# Side-chain replacements in a minibinder against a hemerythrin-like protein

The target is a hemerythrin-like domain-containing protein from Alphaproteobacteria: MVSVERLIDEHAQISARSDALLQAAASASPTMLRTMIIGLDTELAAHLATEDFEVYPHLLAKGDMAQREAAEIAMGDFDELAGEWRAYVEEWTADEIESDRELFNEASKRILSALSARVRIENEILYPLALSCGTITLREANARMGAG

The starting design is a minibinder of 93 residues: GRRRRERYRERRERAKERNKRFFKSFAKLLVRVARSAKKSAKENGSDDEEISEKAEQIKKLIKFLLDMFKDGGDDFDDLIDEVEEFLDDLFDL

Predicted starting complex, target first:
Amino acid sequence: MVSVERLIDEHAQISARSDALLQAAASASPTMLRTMIIGLDTELAAHLATEDFEVYPHLLAKGDMAQREAAEIAMGDFDELAGEWRAYVEEWTADEIESDRELFNEASKRILSALSARVRIENEILYPLALSCGTITLREANARMGAG
Amino acid sequence: GRRRRERYRERRERAKERNKRFFKSFAKLLVRVARSAKKSAKENGSDDEEISEKAEQIKKLIKFLLDMFKDGGDDFDDLIDEVEEFLDDLFDL
């Protein structure tokens, strides 16, 4: 059984990298920006693999009808978002960033906002739903939903 | 250049449509969770004050979702109204 605390720690690391990239997008060197993109991509890929192999299969197997529907909605949306992220990573080499910084900044705002929204939805909604079916262990699921 | 900007615009429009579908599906799911929680609370003898607090918490979660989709415009305003109407009916507030 996967630990929600570990998953939330991974979300905090992903969010920190995303925030740093967003703040740097307009002014940092293209090489530095490319390094930041690759670092975020590496961490995101590892995190998504954990969710795909440990979280969503258990939720689909053990959840009630609403919890299974939540997993299906989330997995479908995340597959599309992952495709958008891959396209972003493939498009924005250092040379491409240098060639059109303005479009890079716009593209970065959009994709990083989408990643941030996904992280918050998982922390505030999906992980608490998974805890209610016993798929993920956390002591205070109701407190998280209530504290939001 | 021009081809990259065209690809970006197409991706942006598809992302907006994906966000609308996702939010609508997820808001409906939150309403179903609220309905199930209300039924369980009444079976366990919870009073109306506890049920009203849960309704407010779920309204806050839905408003949280809407804030994340700040490019929503009029389409999201309609969704907000629909979901708030559902929650008011469900919790009899």

The site is almost entirely helical. Arginines along binder helix 1 pair with a series of target carboxylates, including E69, D77, E80, E84, E91 and D100. Binder F22, F26 and L29 cover a nonpolar patch that includes target A70, I73, I121 and I125, while binder helix 2 lies against the target between A117 and I125.

All structures and binding outcomes described here come from computation, and none from experiment. Each mutant is built from the best design so far, called the reference, and compared with it.

## Helix 1 and the acidic surface

The mutant R4E/F26L is about as likely to bind as the starting design, by the model. Binder R4 forms salt bridges with target E91 and E96, whereas glutamate puts a like charge beside them. Binder F26 touches target I73, I125 and L126, and leucine rests on I121 instead. The contacts do not explain why these losses cost so little, though they suggest that the R4 bridges are dispensable. The starting design remains the reference.

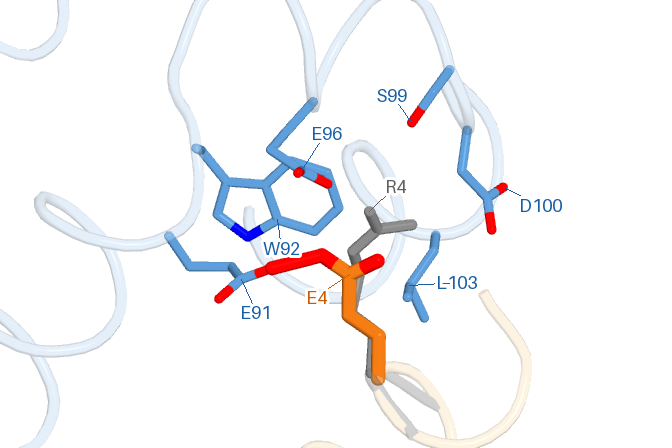
R4E beside target E91, E96 and L103, with the old side chain in gray, the new one in orange and target residues in blue. Here and below, any dashes link polar atoms that lie close in one sampled model; only those that persist from model to model count as bonds in the text.

A15R/L30M is expected to be a weaker binder and is not kept. Binder A15 only grazes target E84 and R110, and binder L30 has no stable contact. The mutant cannot be placed reliably on the target. One possibility is that arginine at position 15 crowds the interface and repels target R110.

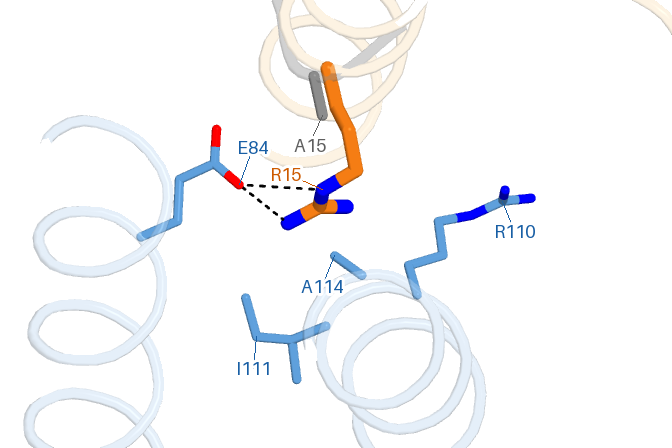
A15R with target E84, R110, I111 and A114.

With R21K/R32P, the model makes binding less likely, so the reference stands. The binder loses the salt bridges from R21 to target E80 and from R32 to target E69. Proline touches target A66, but the binder shifts, separating its L29 from target A66 and its M68 from target I121. Both the missing charge pairs and proline's tendency to distort a helix could contribute.

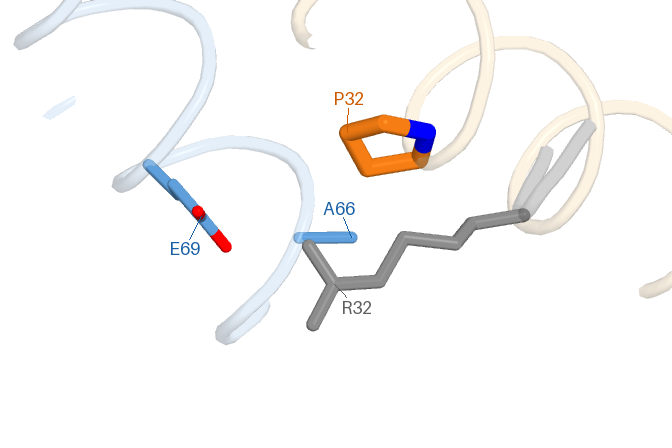
R32P next to target A66 and E69.

Y8E/D67E is expected to be a stronger binder and becomes the reference. Binder Y8 lies against target L103, E106 and A107 and hydrogen bonds to the E106 backbone. Glutamate keeps the L103 and A107 contacts and adds a salt bridge to target R110, a basic residue on an otherwise largely acidic surface. Binder R11 also approaches R110, and binder F22 gains target A74. Position 67 has no lasting contact in either form, so the new bridge is the likelier cause, although the replacements are not tested separately.

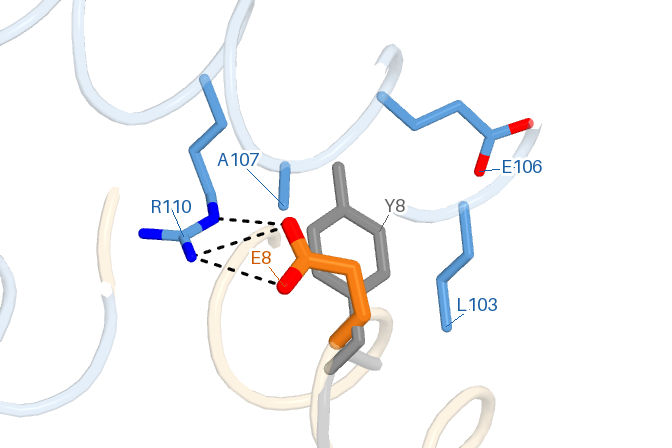
Y8E among target L103, E106, A107 and R110.

By the model, R5I/R7A/E8D is far less likely to bind, and it is discarded. In the reference, binder R5 pairs with target D100 and E102, R7 with target E91, and E8 with target R110. No dependable arrangement emerges for the mutant. Removing two positive charges and shortening the acid plausibly undoes this cluster of salt bridges.

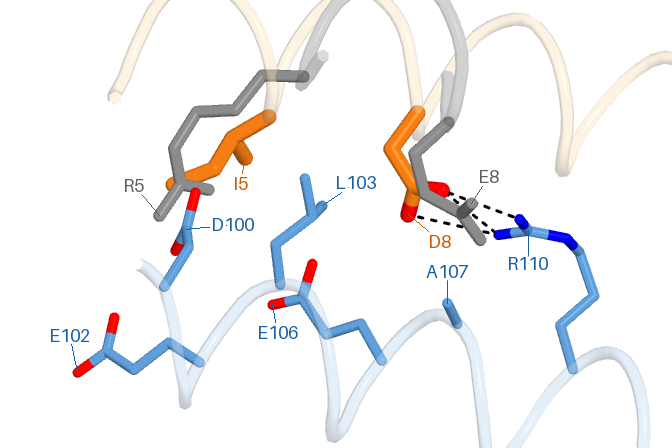
E8D and R5I with target D100, E102, L103 and R110.

R5K/R18N is expected to be a much weaker binder and is also dropped. Binder R18 lies along target D77, E80 and L81 and bridges D77 and E84, whereas the short, neutral asparagine scarcely reaches E84. Lysine preserves the charge at position 5 but holds none of its contacts, and the binder adopts a different pose. Arginine's reach and broad charged group may matter at both positions.

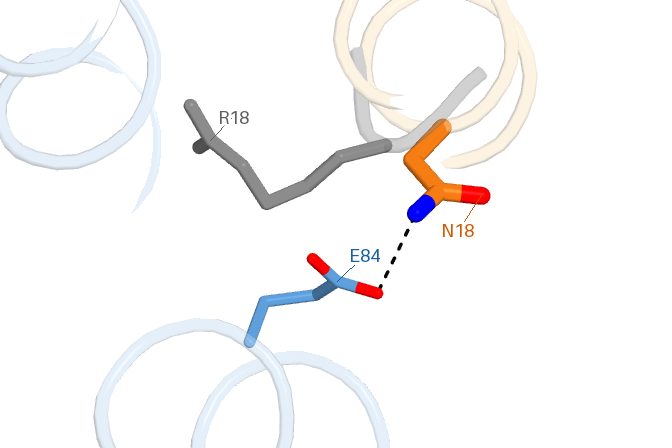
R18N near target E84, with the old binder laid onto the new pose.

## Helix 1 and the nonpolar patch

The replacements R11M/F22L make binding less likely in the model and are not retained. Methionine gives up the bridge from binder R11 to target E91 and lies against target E84 and R110. Binder F22 spans target I73, A74, D77 and I121, of which leucine keeps only D77. Although binder F26 picks up target I121, R18 loses target L81 and L61 loses target I125. Poorer coverage of the nonpolar patch is a reasonable explanation.

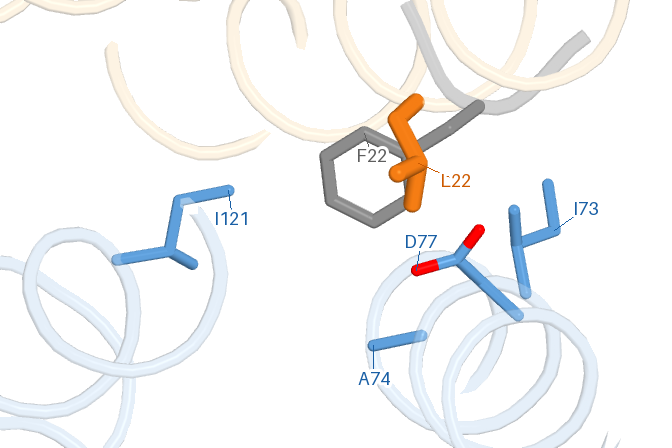
F22L facing target I73, A74, D77 and I121.

A much weaker binder is expected from E8V/F22K/V33S, which leaves the reference in place. The model finds no convincing pose. Valine cannot reproduce the bridge from binder E8 to target R110, and lysine at position 22 would bring a charge between target I73 and I121. Binder V33 only brushes target A66, so its replacement seems the least likely cause.

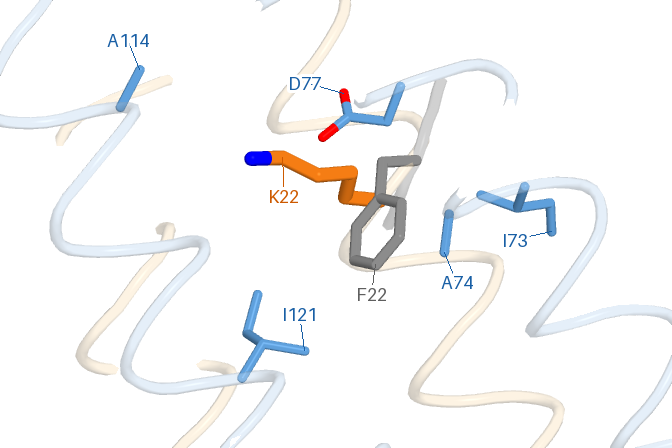
F22K with target I73, A74, D77, A114 and I121.

R11A/L29V is expected to bind about as well as the reference and is not adopted. Alanine loses the bridge to target E91 but also removes a positive charge next to target R110. Valine keeps target E69, A70 and I73, leaving A66 to binder V33. Binder L30 takes over from L65 on target I125, and binder R12 pairs with target E106. Neighbours thus appear to compensate, and the tolerance at position 11 points to F22L as the costlier part of R11M/F22L.

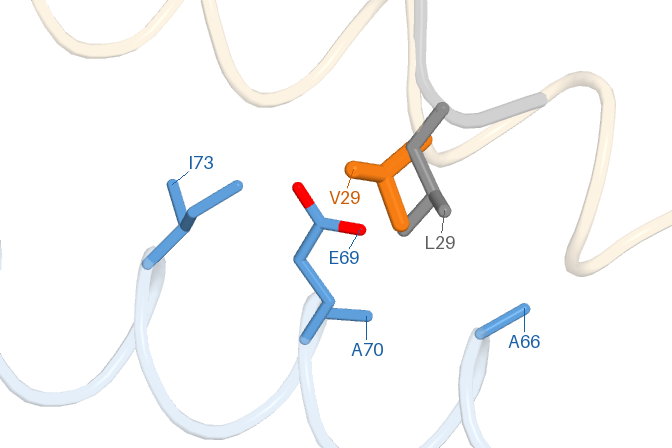
L29V against target A66, E69, A70 and I73.

## The helix 2 edge

L61F/D71E is more likely to bind, by the model, and both replacements are carried forward. Binder L61 touches only target I125, while phenylalanine extends across E124, I125, P128 and L129. Binder D71 has no regular partner, but the longer glutamate reaches target R120. A bridge also forms between binder R12 and target E106. Wider nonpolar burial and added charge pairing may both help, and their shares cannot be separated.

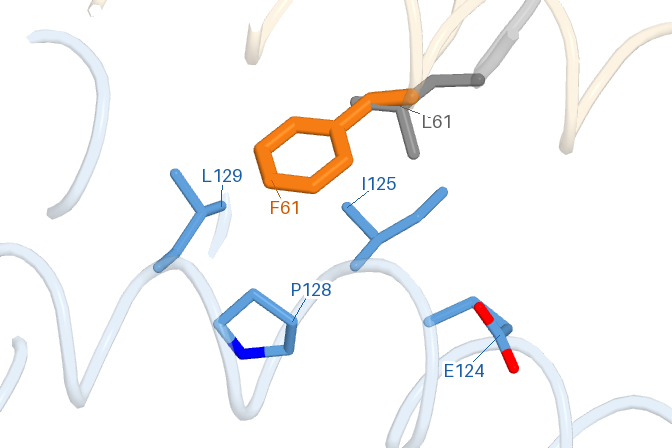
L61F beside target E124, I125, P128 and L129.

## The centre of the interface and its flanks

R18H/F22W/E53N is expected to be a much weaker binder than this new reference and is set aside. Histidine hydrogen bonds to target D77 but lacks arginine's salt bridges to D77 and E84, even though binder R14 now pairs with E84. Tryptophan keeps the contacts of F22 except target A74, and position 53 stays out of the interface. On helix 2, F61 loses target L129 and E71 loses target R120. The missing charge at position 18 is a likely cause, perhaps compounded by the larger ring at 22.

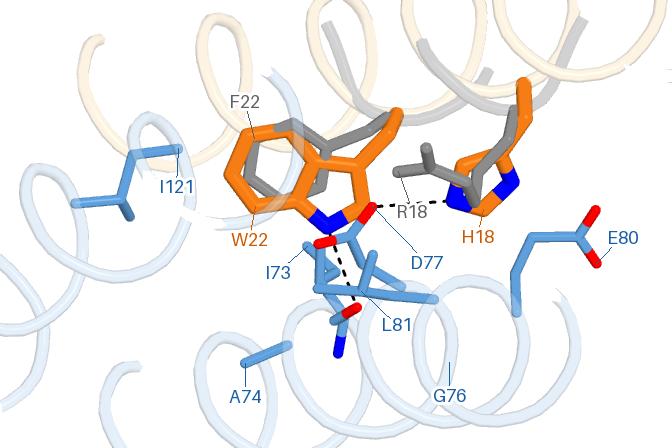
R18H and F22W with target I73, D77, E80, L81 and I121.

The model rates R5D/R18Y/L29M far less likely to bind, and the reference is unchanged. With no trustworthy pose, the reasons must be inferred from the old contacts. Aspartate at position 5 would face target D100 with a like charge, and tyrosine cannot replace the ionic bonds from binder R18 to target D77 and E84. The effect of methionine near target A70 and I73 is unknown.

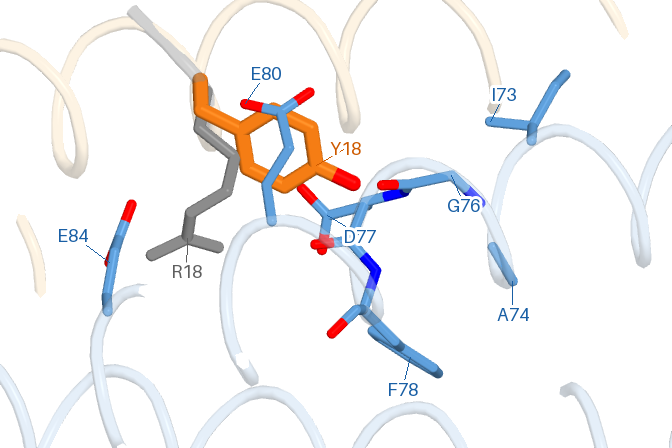
R18Y near target D77, E80 and E84, with the mutant laid onto the earlier design's pose.

For E8L/R11W/L29Y, a much weaker binder is expected, and none of the replacements is kept. This mutant also lacks a well-defined pose. It removes the charges that link binder E8 to target R110 and binder R11 to target E91, and introduces two bulky rings. Tyrosine may be too large where L29 fits against target E69, A70 and I73.

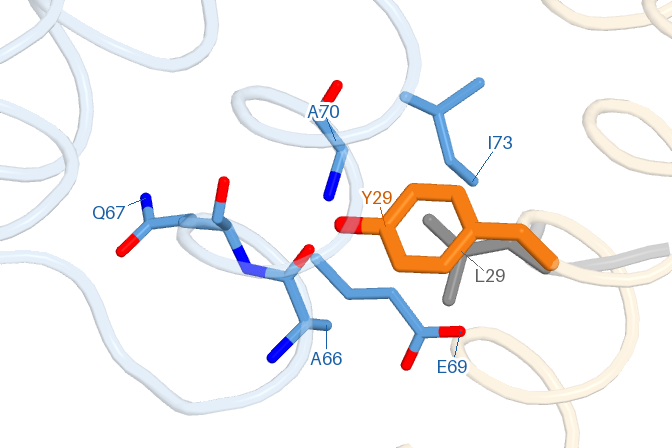
L29Y by target E69, A70 and I73, with E8L/R11W/L29Y laid onto the earlier design's pose.

R4P/F64V/M68T is expected to be a stronger binder and becomes the reference. Proline gives up the bridges from binder R4 to target E91 and E96, along with a hydrogen bond to target S99. Valine keeps the contacts of F64 with target R120, E124 and I125. Threonine retains target A117 and I121 but leaves R120, which now pairs with binder E67. Elsewhere, binder F22 loses target A74 and L65 loses target I125, so the contacts explain the gain poorly. Smaller side chains may give E67 access to R120, and proline is generally easier to accommodate near the start of a helix.

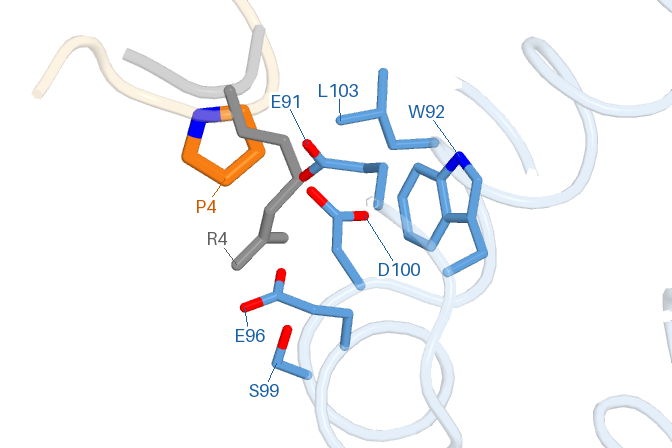
R4P with target E91, W92, E96, S99 and L103.

Binding is far less likely for A15R/L29Y, by the model, and the mutant is rejected. In the reference, binder A15 sits against target R110, and L29 against target A66, E69, A70 and I73. The mutant has no reliable placement. Each replacement has already appeared in another mutant without one, which suggests crowding but does not isolate either position.

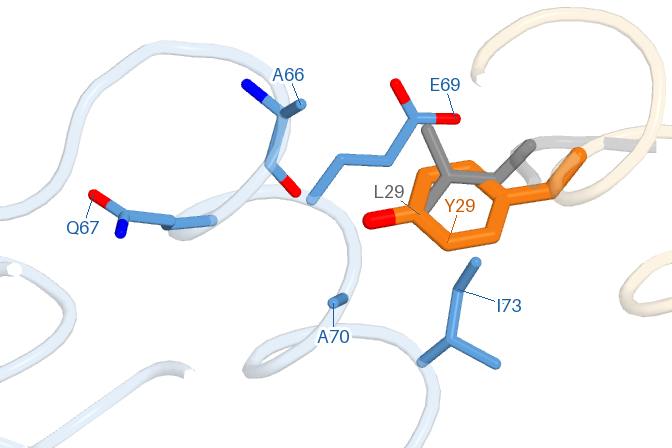
L29Y by target A66, E69, A70 and I73, with A15R/L29Y laid onto the earlier design's pose.

A15L/F26L/E67S is expected to be a weaker binder and is not carried forward. Leucine at position 15 reaches target E84, R110 and I111, but binder R18 loses E84 to R14, and binder R11 loses target E91. Leucine at 26 keeps target I73 while giving up A70, I125 and L126. Serine turns the salt bridge with target R120 into a hydrogen bond. Since F26L is tolerated alongside R4E, the disturbed charge pairs may matter more than the lost ring.

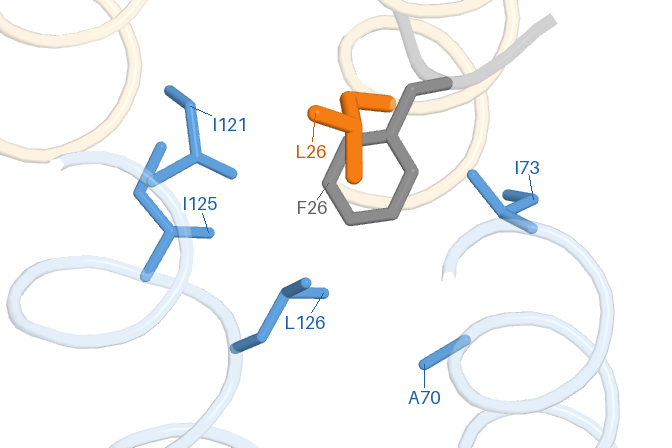
F26L among target A70, I73, I121, I125 and L126.

## The interface as a whole

The best design overall carries R4P/Y8E/L61F/F64V/D67E/M68T/D71E. It has a confidently modelled interface and is expected to be a much stronger binder than the starting design.

Its sequence is: GRRPRERERERRERAKERNKRFFKSFAKLLVRVARSAKKSAKENGSDDEEISEKAEQIKKFIKVLLETFKEGGDDFDDLIDEVEEFLDDLFDL

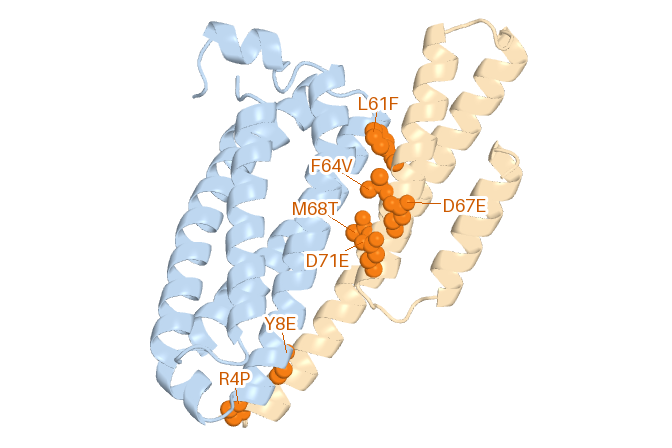
The final complex, with the target in pale blue, the binder in pale orange and side chains that differ from the start as orange spheres.

Because every mutant combines replacements, the preferences of single positions remain inferences. On binder helix 1, the predictions favor arginine at 18 for target D77 and E84, supported by arginines at 5, 7, 21 and 32 for target D100, E91, E80 and E69, respectively. The target's basic residues call for the opposite charge, with binder glutamates at 8 for R110 and at 67 or 71 for R120.

On the nonpolar surface, the predictions favor phenylalanine at binder position 22, between target I73 and I121, and at 61, against target I125, P128 and L129. Alanine suits binder position 15, leucine or valine suits 29, and valine and threonine suffice at 64 and 68. Positions 4, 11 and 26 appear more permissive. The changes to avoid in the binder, by the model, are loss of arginine at 5 or 18, nonpolar residues at 8, bulk at 15, tyrosine at 29, proline at 32, and a smaller, larger or charged substitute for F22.